Q: The target is the endoribonuclease YbeY from the PVC group: MKITFHHRQKDLKIASVRLRRYLLAFLLQKQVCCNEVIVHFVSKKKIGQLHKELFNDPTPTDCISIPLDSPQDTSPFSVLGEIFVCPKVACEYAAAHDGDPHRETLLYVIHGLLHLLGFDDIAAKDRKRMRSEEKKALALISHLQSDSS

The starting design is an 89-residue minibinder: RLYRDMVELLSELDESKRDEAVEIIANMLYIEEGAEKFDQFIEQNASPSMVEKAIRIVEELAKISPFPESFEEAAERLREIYEELKELQ

Folding the sequences together gives this model.
Amino acid sequence: MKITFHHRQKDLKIASVRLRRYLLAFLLQKQVCCNEVIVHFVSKKKIGQLHKELFNDPTPTDCISIPLDSPQDTSPFSVLGEIFVCPKVACEYAAAHDGDPHRETLLYVIHGLLHLLGFDDIAAKDRKRMRSEEKKALALISHLQSDSS
Amino acid sequence: RLYRDMVELLSELDESKRDEAVEIIANMLYIEEGAEKFDQFIEQNASPSMVEKAIRIVEELAKISPFPESFEEAAERLREIYEELKELQ
Repeated sequence: MKITFHHRQKDLKIASVRLRRYLLAFLLQKQVCCNEVIVHFVSKKKIGQLHKELFNDPTPTDCISIPLDSPQDTSPFSVLGEIFVCPKVACEYAAAHDGDPHRETLLYVIHGLLHLLGFDDIAAKDRKRMRSEEKKALALISHLQSDSS
Repeated sequence: RLYRDMVELLSELDESKRDEAVEIIANMLYIEEGAEKFDQFIEQNASPSMVEKAIRIVEELAKISPFPESFEEAAERLREIYEELKELQ
């Protein structure tokens, strides 16, 4: 599987080598067959523009997901989807909660990937399932982090 | 210098990826997004040795590129990748 990053912001340096390892492990665990997924790191201004254009909602958001091909599509040209993530929002959240903006950005990417896999967070039961899947993904990644040393 | 770095970079790749790499390198000066495509390709195949060569290739091609800003951005991203790889060693 190919993971394509588009770097369109300067608010946070993305540790893309580590991020690629984490996302490949996550997608393998989810048995995703698609050939490619595309992840855009964008400014707060850009993600607000996209949010307005796609959903008629001008408020900034942490991520936007655009599903394309089925996760089970085995075509060599298949694309799971596109995810737009705003590291500036992650930085603001982390500053307000004494957290790590890199961990928060990772969470936004995982959240976006789960949307491409068909998870939703509108209804309360769906939000609980989404949070459970996020926790499982972060636990997998935490295990990978401890194994590298 | 430049030629040697390109040959050595290609020799480090799996055979299945060499044709893609050759096409990307050959088009870097002729396509506005050429430096970004090279950067993305290197990012997917990153090793300290490959990234070091990639930085030198980008820096040399930037001198004659009609798109110097995009080459400067690519070099910056490759340096960030190199720093990350050094931390992981």

Where do they meet?

A: Binder helices 3 and 5 lie against the target's first strand, from Lys2 to Arg8, the loop after it, and the helix beginning at Ser16. All structures and effects on binding here are a model's predictions, presumably reasonable but not measured.

Q: Each round alters the best design so far, the template. What does E84I+L85N do?

A: Binder Glu84 hydrogen-bonds to the backbone of target Ser16, Val17 and Arg18 and forms a salt bridge with Arg18, while binder Leu85 rests against that valine. The pair brings a large predicted loss, and the binder cannot be placed reliably. Isoleucine cannot make glutamate's polar contacts, though either replacement could be responsible.

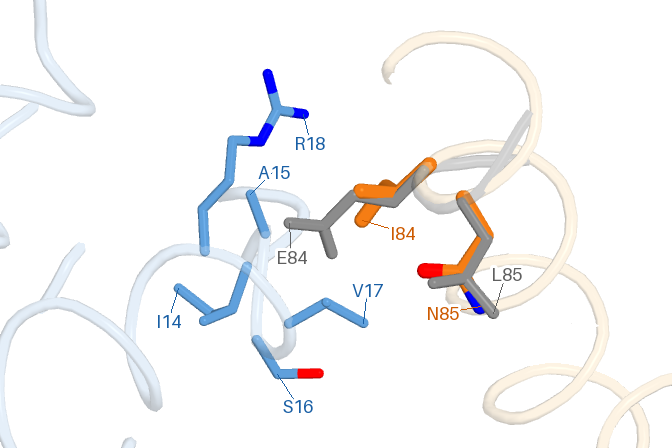
E84I+L85N is overlaid on the template's pose, with old side chains gray, new ones orange, and target Ile14 through Arg18 blue. Dashes in these pictures mark polar contacts in a single prediction; some don't hold up in repeat predictions, and the text doesn't count them.

Q: What about E43W?

A: Binder Glu43 lies against target Phe5 and hydrogen-bonds to His7 and Ser16. The predicted effect is strongly negative, with no dependable binding arrangement. A bulky indole probably fits this polar spot poorly.

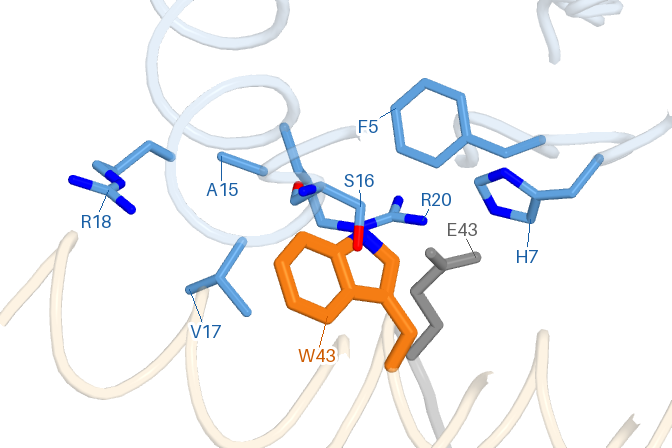
E43W is overlaid on the template's pose near target Phe5, His7 and Ser16.

Q: And E20M+E36K+E84Y?

A: Binder Glu20 grazes target Lys2, Glu36 pairs with target Arg8, and Glu84 holds the start of the target helix. A large predicted loss follows, leaving the placement uncertain. Removing acids that face a basic surface is a plausible cause, but their shares cannot be separated.

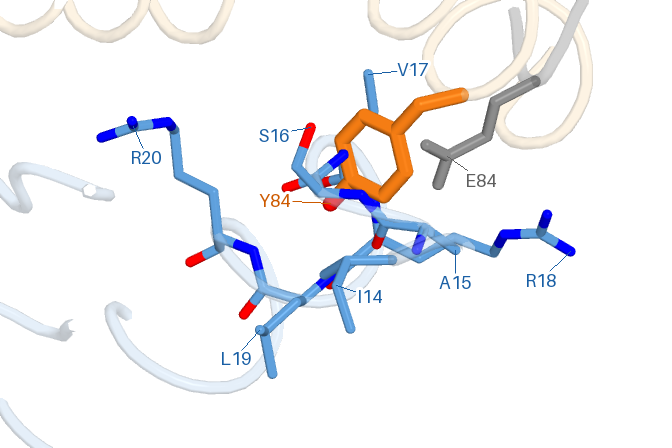
E84Y is superimposed on the template's pose beside target Ser16, Val17 and Arg18.

Q: How does L88R fare?

A: Binder Leu88 sits against target Val17 and Arg18. The predicted effect is negative. The arginine finds no lasting partner and the binder shifts, perhaps because a positive charge replaces nonpolar packing beside another arginine.

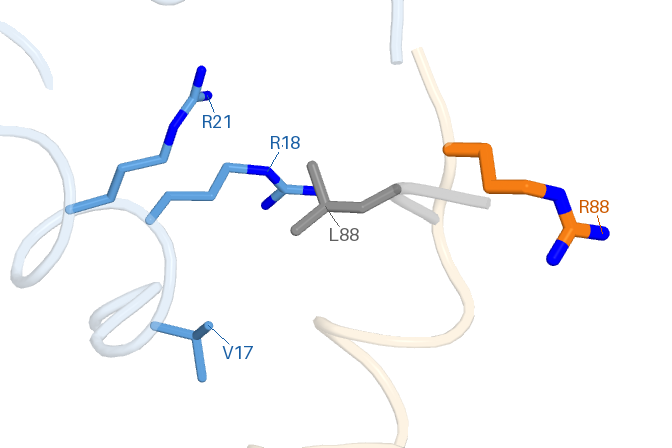
L88R is shown with target Val17, Arg18 and Arg21.

Q: What happens with E84L alone?

A: This replaces the binder carboxylate that meets the backbone of target Ser16 through Arg18. The predicted loss is large, and no convincing complex emerges. A helix's first turn exposes backbone NH groups, so glutamate probably caps the target helix, which leucine cannot do.

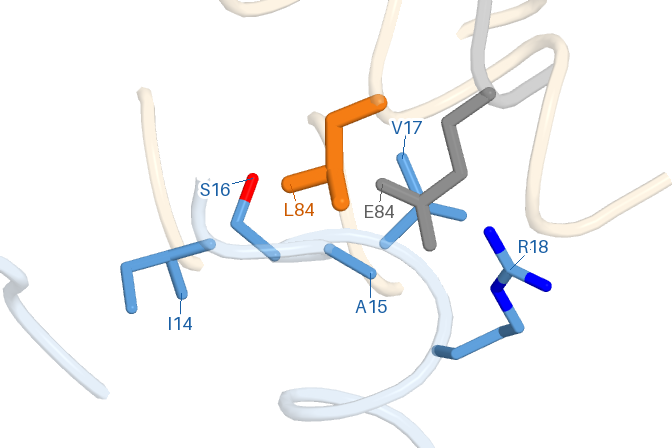
E84L is overlaid on the template's pose against target Ile14 through Arg18.

Q: And E43K+E84Y+E87D?

A: Binder Glu43 bonds to target His7 and Ser16, Glu84 supplies the cap, and Glu87 pairs with target Arg18. Together they give a large predicted loss, with the binding geometry unresolved. Losing the cap may suffice, so this says little about the other replacements.

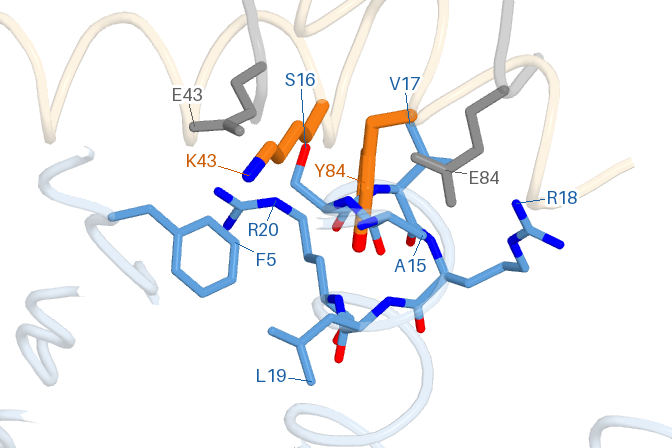
E43K+E84Y is superimposed on the template's pose near target Phe5, Ser16, Arg18 and Arg20.

Q: What does Q40N do?

A: Binder Gln40 touches target Thr4 and hydrogen-bonds to His6 and the Phe5 backbone. This is a predicted gain, and Q40N enters the template. Asparagine keeps the target Thr4 and Phe5 contacts but trades His6 for Arg20. Binder Glu36 adds contacts with target His6 and the His7 backbone, while Glu43 leaves target Phe5 and His7 and reaches the Val17 backbone. The shorter amide may let helix 3 settle better along the strand.

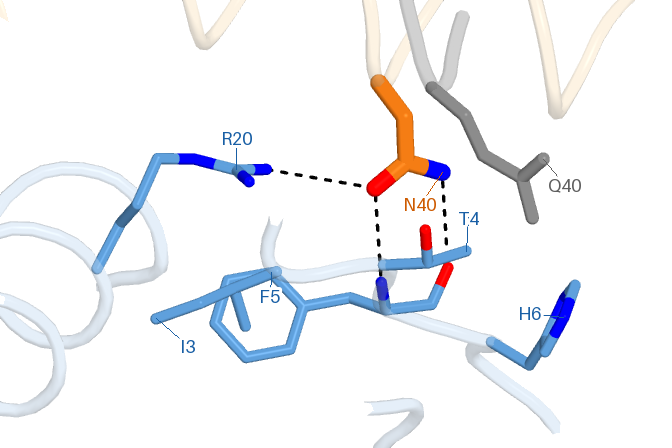
Q40N appears with target Thr4, Phe5, His6 and Arg20.

Q: On that template, what about E43F+E84R?

A: Binder Glu43 now engages target Ser16, Val17 and Arg20, and Glu84 still caps the helix. The predicted effect is strongly negative, without a trustworthy placement. Both replacements remove an acid paired with a target arginine, and both may contribute.

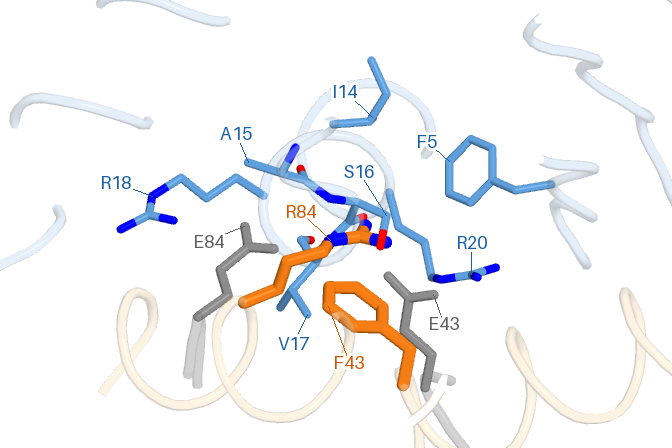
E43F+E84R is overlaid on the template's pose beside target Ser16, Val17, Arg18 and Arg20.

Q: And D39R?

A: Binder Asp39 has no consistent target contact. Replacing it gives a predicted loss. The arginine bonds to the target Phe5 backbone, but binder Asn40 loses target Arg20, and Glu43 loses some contact with target Ser16 and Val17. The new bond seems to come at its neighbors' expense.

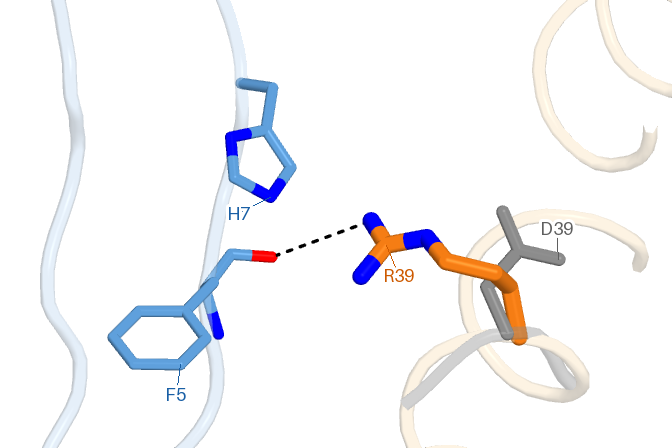
D39R is shown beside target Phe5 and His7.

Q: What does E84R do by itself?

A: Binder Glu84 meets both the target helix backbone and the charge of Arg18. The result is a large predicted loss, with no well-defined complex. Arginine's side chain cannot accept the capping bonds and would probably repel target Arg18.

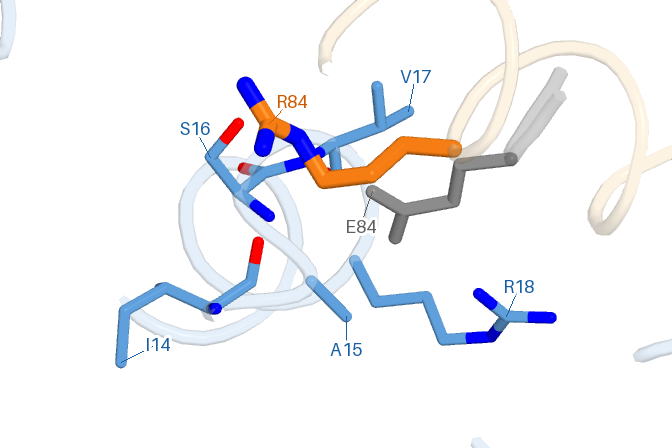
E84R is superimposed on the template's pose near target Ser16, Val17 and Arg18.

Q: How does the round with I42V+R77Q+I81A go?

A: Binder Ile42 has no regular target partner, Arg77 bonds to target His7 and Ser16, and Ile81 leans on target Val17. The predicted effect is positive, and all three join the template. Binder Val42 still lacks a partner, Gln77 rests against target His7, and Ala81 only brushes target Val17. Binder Glu80 gains a salt bridge to target Lys13, while Glu43 gives up some contact with target Ser16 and Val17. Less positive charge near a basic surface may help, but no replacement is isolated.

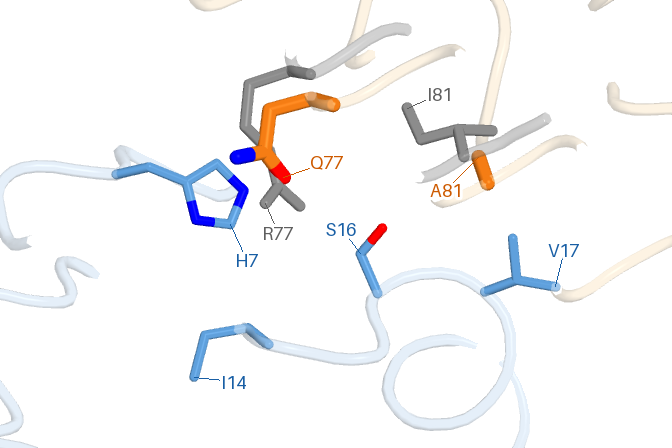
R77Q+I81A appears with target His7, Ile14, Ser16 and Val17.

Q: What about E36D+Q77S?

A: Binder Glu36 engages target His6 and Arg8, and Gln77 touches target His7. The predicted loss is large. Aspartate keeps the hydrogen bond and salt bridge but not the packing against target His6, serine scarcely reaches target His7 and Ser16, and binder Asn40 loses target Arg20. Shorter side chains may loosen the fit, though these modest changes hardly explain so large a drop.

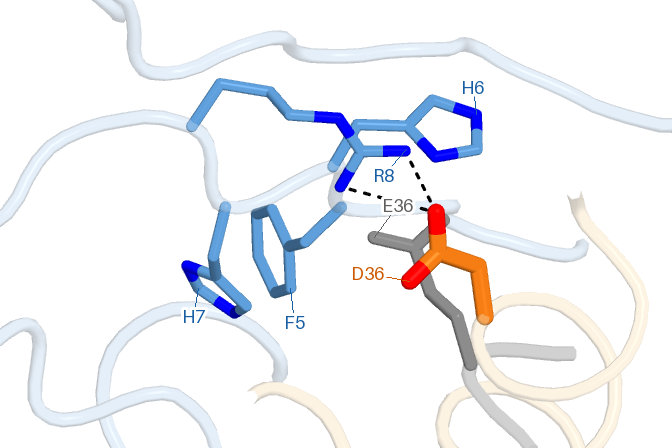
E36D is shown with target Phe5 through Arg8.

Q: And E20K+E80F?

A: Binder Glu20 and Glu80 form salt bridges with target Lys2 and Lys13, respectively. The predicted effect is about neutral, so the template stays. Both bridges go, but phenylalanine lies along target Lys13, Ile14 and Ala15, and binder Gln77 bonds to target Ser16 and the Ile14 backbone. These changes may cancel out.

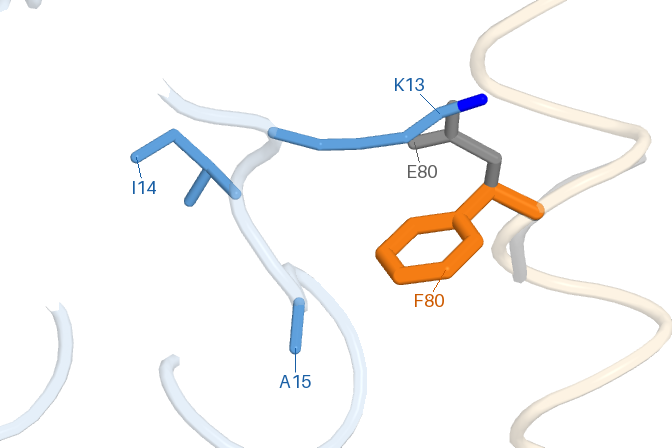
E80F appears beside target Lys13, Ile14 and Ala15.

Q: What comes of N40E+I64V?

A: Binder Asn40 contacts target Thr4, Phe5 and Arg20, whereas Ile64 has no stable target contact. There is a predicted loss. Glutamate keeps the backbone bond and forms a salt bridge with target Arg20, yet binder Glu20 loses target Lys2 and Glu36 loses its packing against target His6. Extra length at position 40 may be the problem, consistent with Q40N, although I64V could contribute.

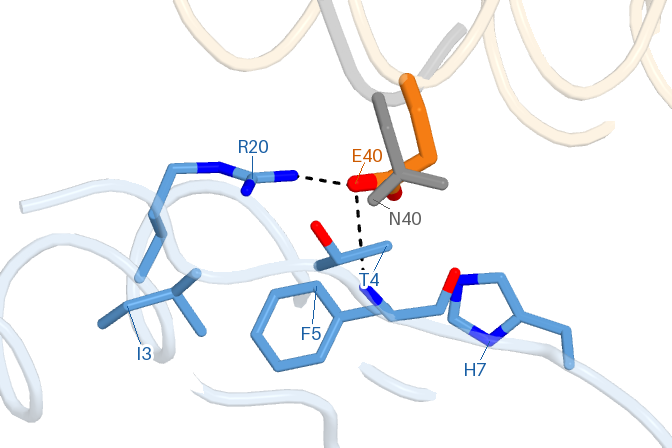
N40E is shown with target Thr4, Phe5 and Arg20.

Q: How about E36Y+E80L?

A: Binder Glu36 holds target His6 and Arg8, and Glu80 pairs with target Lys13. Here the predicted effect is negative. Tyrosine makes no persistent contact, and leucine just skims target Lys13 and Ile14. Binder Gln77 gains a backbone bond to target Ile14, while Gln44 loses one to target Ile3. The salt bridges apparently disappear with too little packing in return.

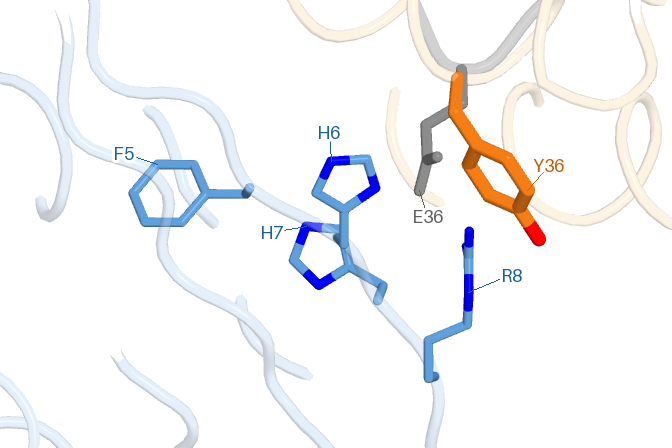
E36Y appears near target His6, His7 and Arg8.

Q: And E20M+E84Q+L88W?

A: Binder Glu20 pairs with target Lys2, Glu84 caps the helix, and Leu88 touches target Arg18. This round brings a large predicted loss. The binder docks differently, with methionine unengaged, glutamine at target His7, Lys13 and Ile14, and tryptophan along target Lys10 through Lys13. A neutral amide may anchor the helix poorly, or tryptophan may favor another placement.

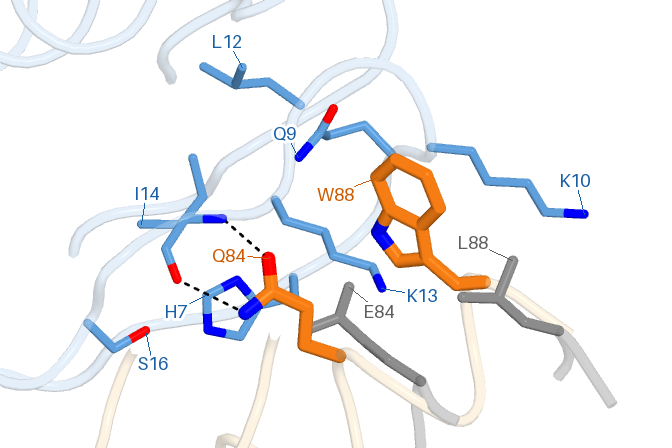
E84Q+L88W is shown near target His7, Lys10, Lys13 and Ile14, with the old binder overlaid on the new pose.

Q: What does E87H do?

A: Binder Glu87 forms a salt bridge with target Arg18. The replacement produces a predicted loss. Histidine finds no steady partner, and binder Leu88 also loses that arginine, although Gln77 gains a bond to target His7. The acid probably helps position target Arg18 for packing.

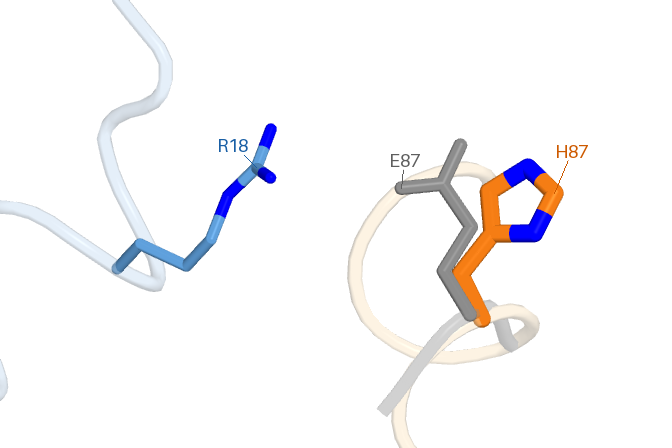
E87H is shown with target Arg18.

Q: What about R1N+L88M?

A: Binder Arg1 makes no sustained target contact, and Leu88 rests on target Arg18. The pair yields a predicted gain and is carried forward. Asparagine remains unengaged, while methionine covers both target Val17 and Arg18. Its flexible nonpolar chain may fit better, though R1N, which removes a positive charge, could share the credit.

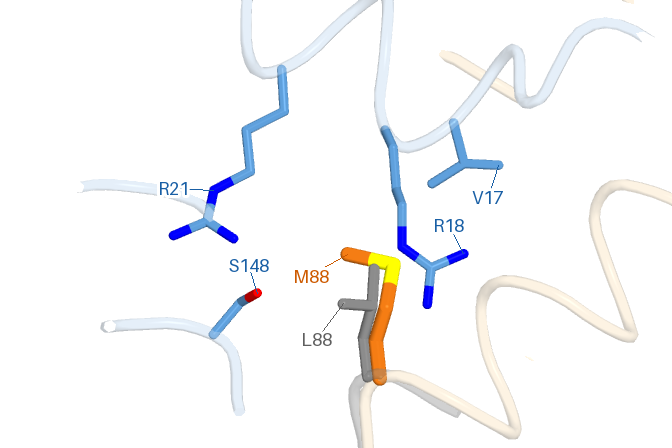
L88M appears with target Val17, Arg18, Arg21 and Ser148.

Q: And E20S+E84Y+L85F?

A: Binder Glu20 pairs with target Lys2, Glu84 provides the cap, and Leu85 touches target Val17. The predicted effect is strongly negative. The binder shifts, with tyrosine lying against target Val17 and Arg18 and bonding to Arg21. Serine has no partner, and phenylalanine only grazes target Val17. Binder Met88 loses its packing, and Glu43 its bond to target Ser16. The missing cap is again a likely contributor.

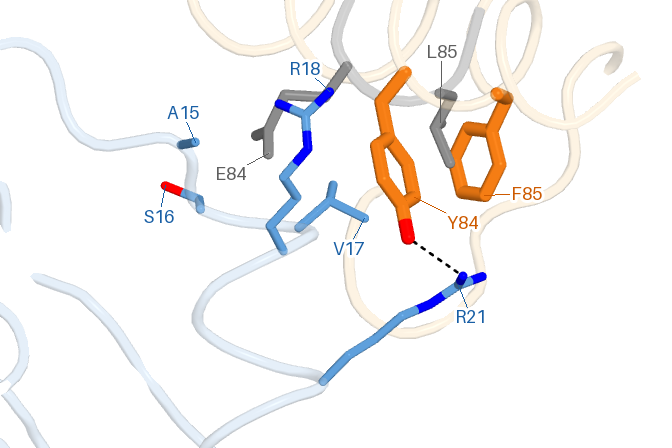
E84Y+L85F is shown with target Ala15 through Arg18, and Arg21.

Q: Which design is best overall?

A: The one carrying Q40N+I42V+R77Q+I81A+R1N+L88M, a large predicted gain over the start with a confidently modelled interface.

Its sequence is: NLYRDMVELLSELDESKRDEAVEIIANMLYIEEGAEKFDNFVEQNASPSMVEKAIRIVEELAKISPFPESFEEAAEQLREAYEELKEMQ

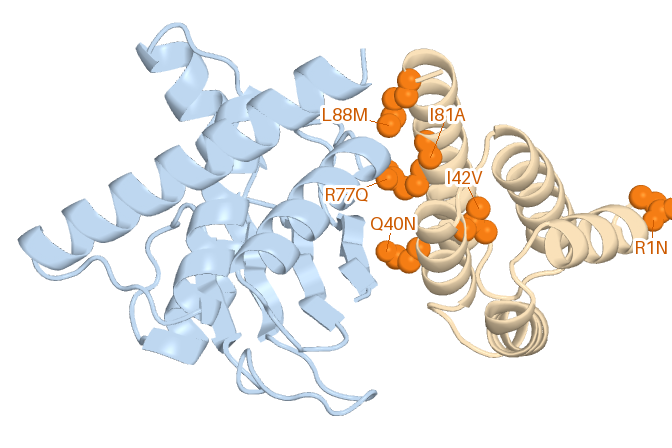
The final complex shows the target in pale blue and the binder in pale orange, with side chains changed from the start as orange spheres.

Q: So what does this target want from a binder?

A: The predictions favor an acidic face, above all binder Glu84, which caps the target helix and pairs with its Arg18. Every variant lacking it shows a large predicted loss. Nearby, they favor binder Glu87 for the same arginine, and nonpolar Leu85 and Met88 against target Val17.

On binder helix 3, they favor Glu36 facing target His6 and Arg8, a short amide at 40 against the strand backbone, and Glu43 between target Ser16 and Arg20. Binder Gln77 and Ala81 are favored as part of a group. Binder Glu20, Glu76 and Glu80 meet target lysines, though Glu76 is untested and the other two appear exchangeable when new packing compensates.

The predictions argue against replacing Glu84, putting an aromatic at binder position 43 or arginine at 39 or 88, and shortening 36 and 77 together. They also disfavor a new hydrogen bond or salt bridge that comes at the cost of the contacts around it.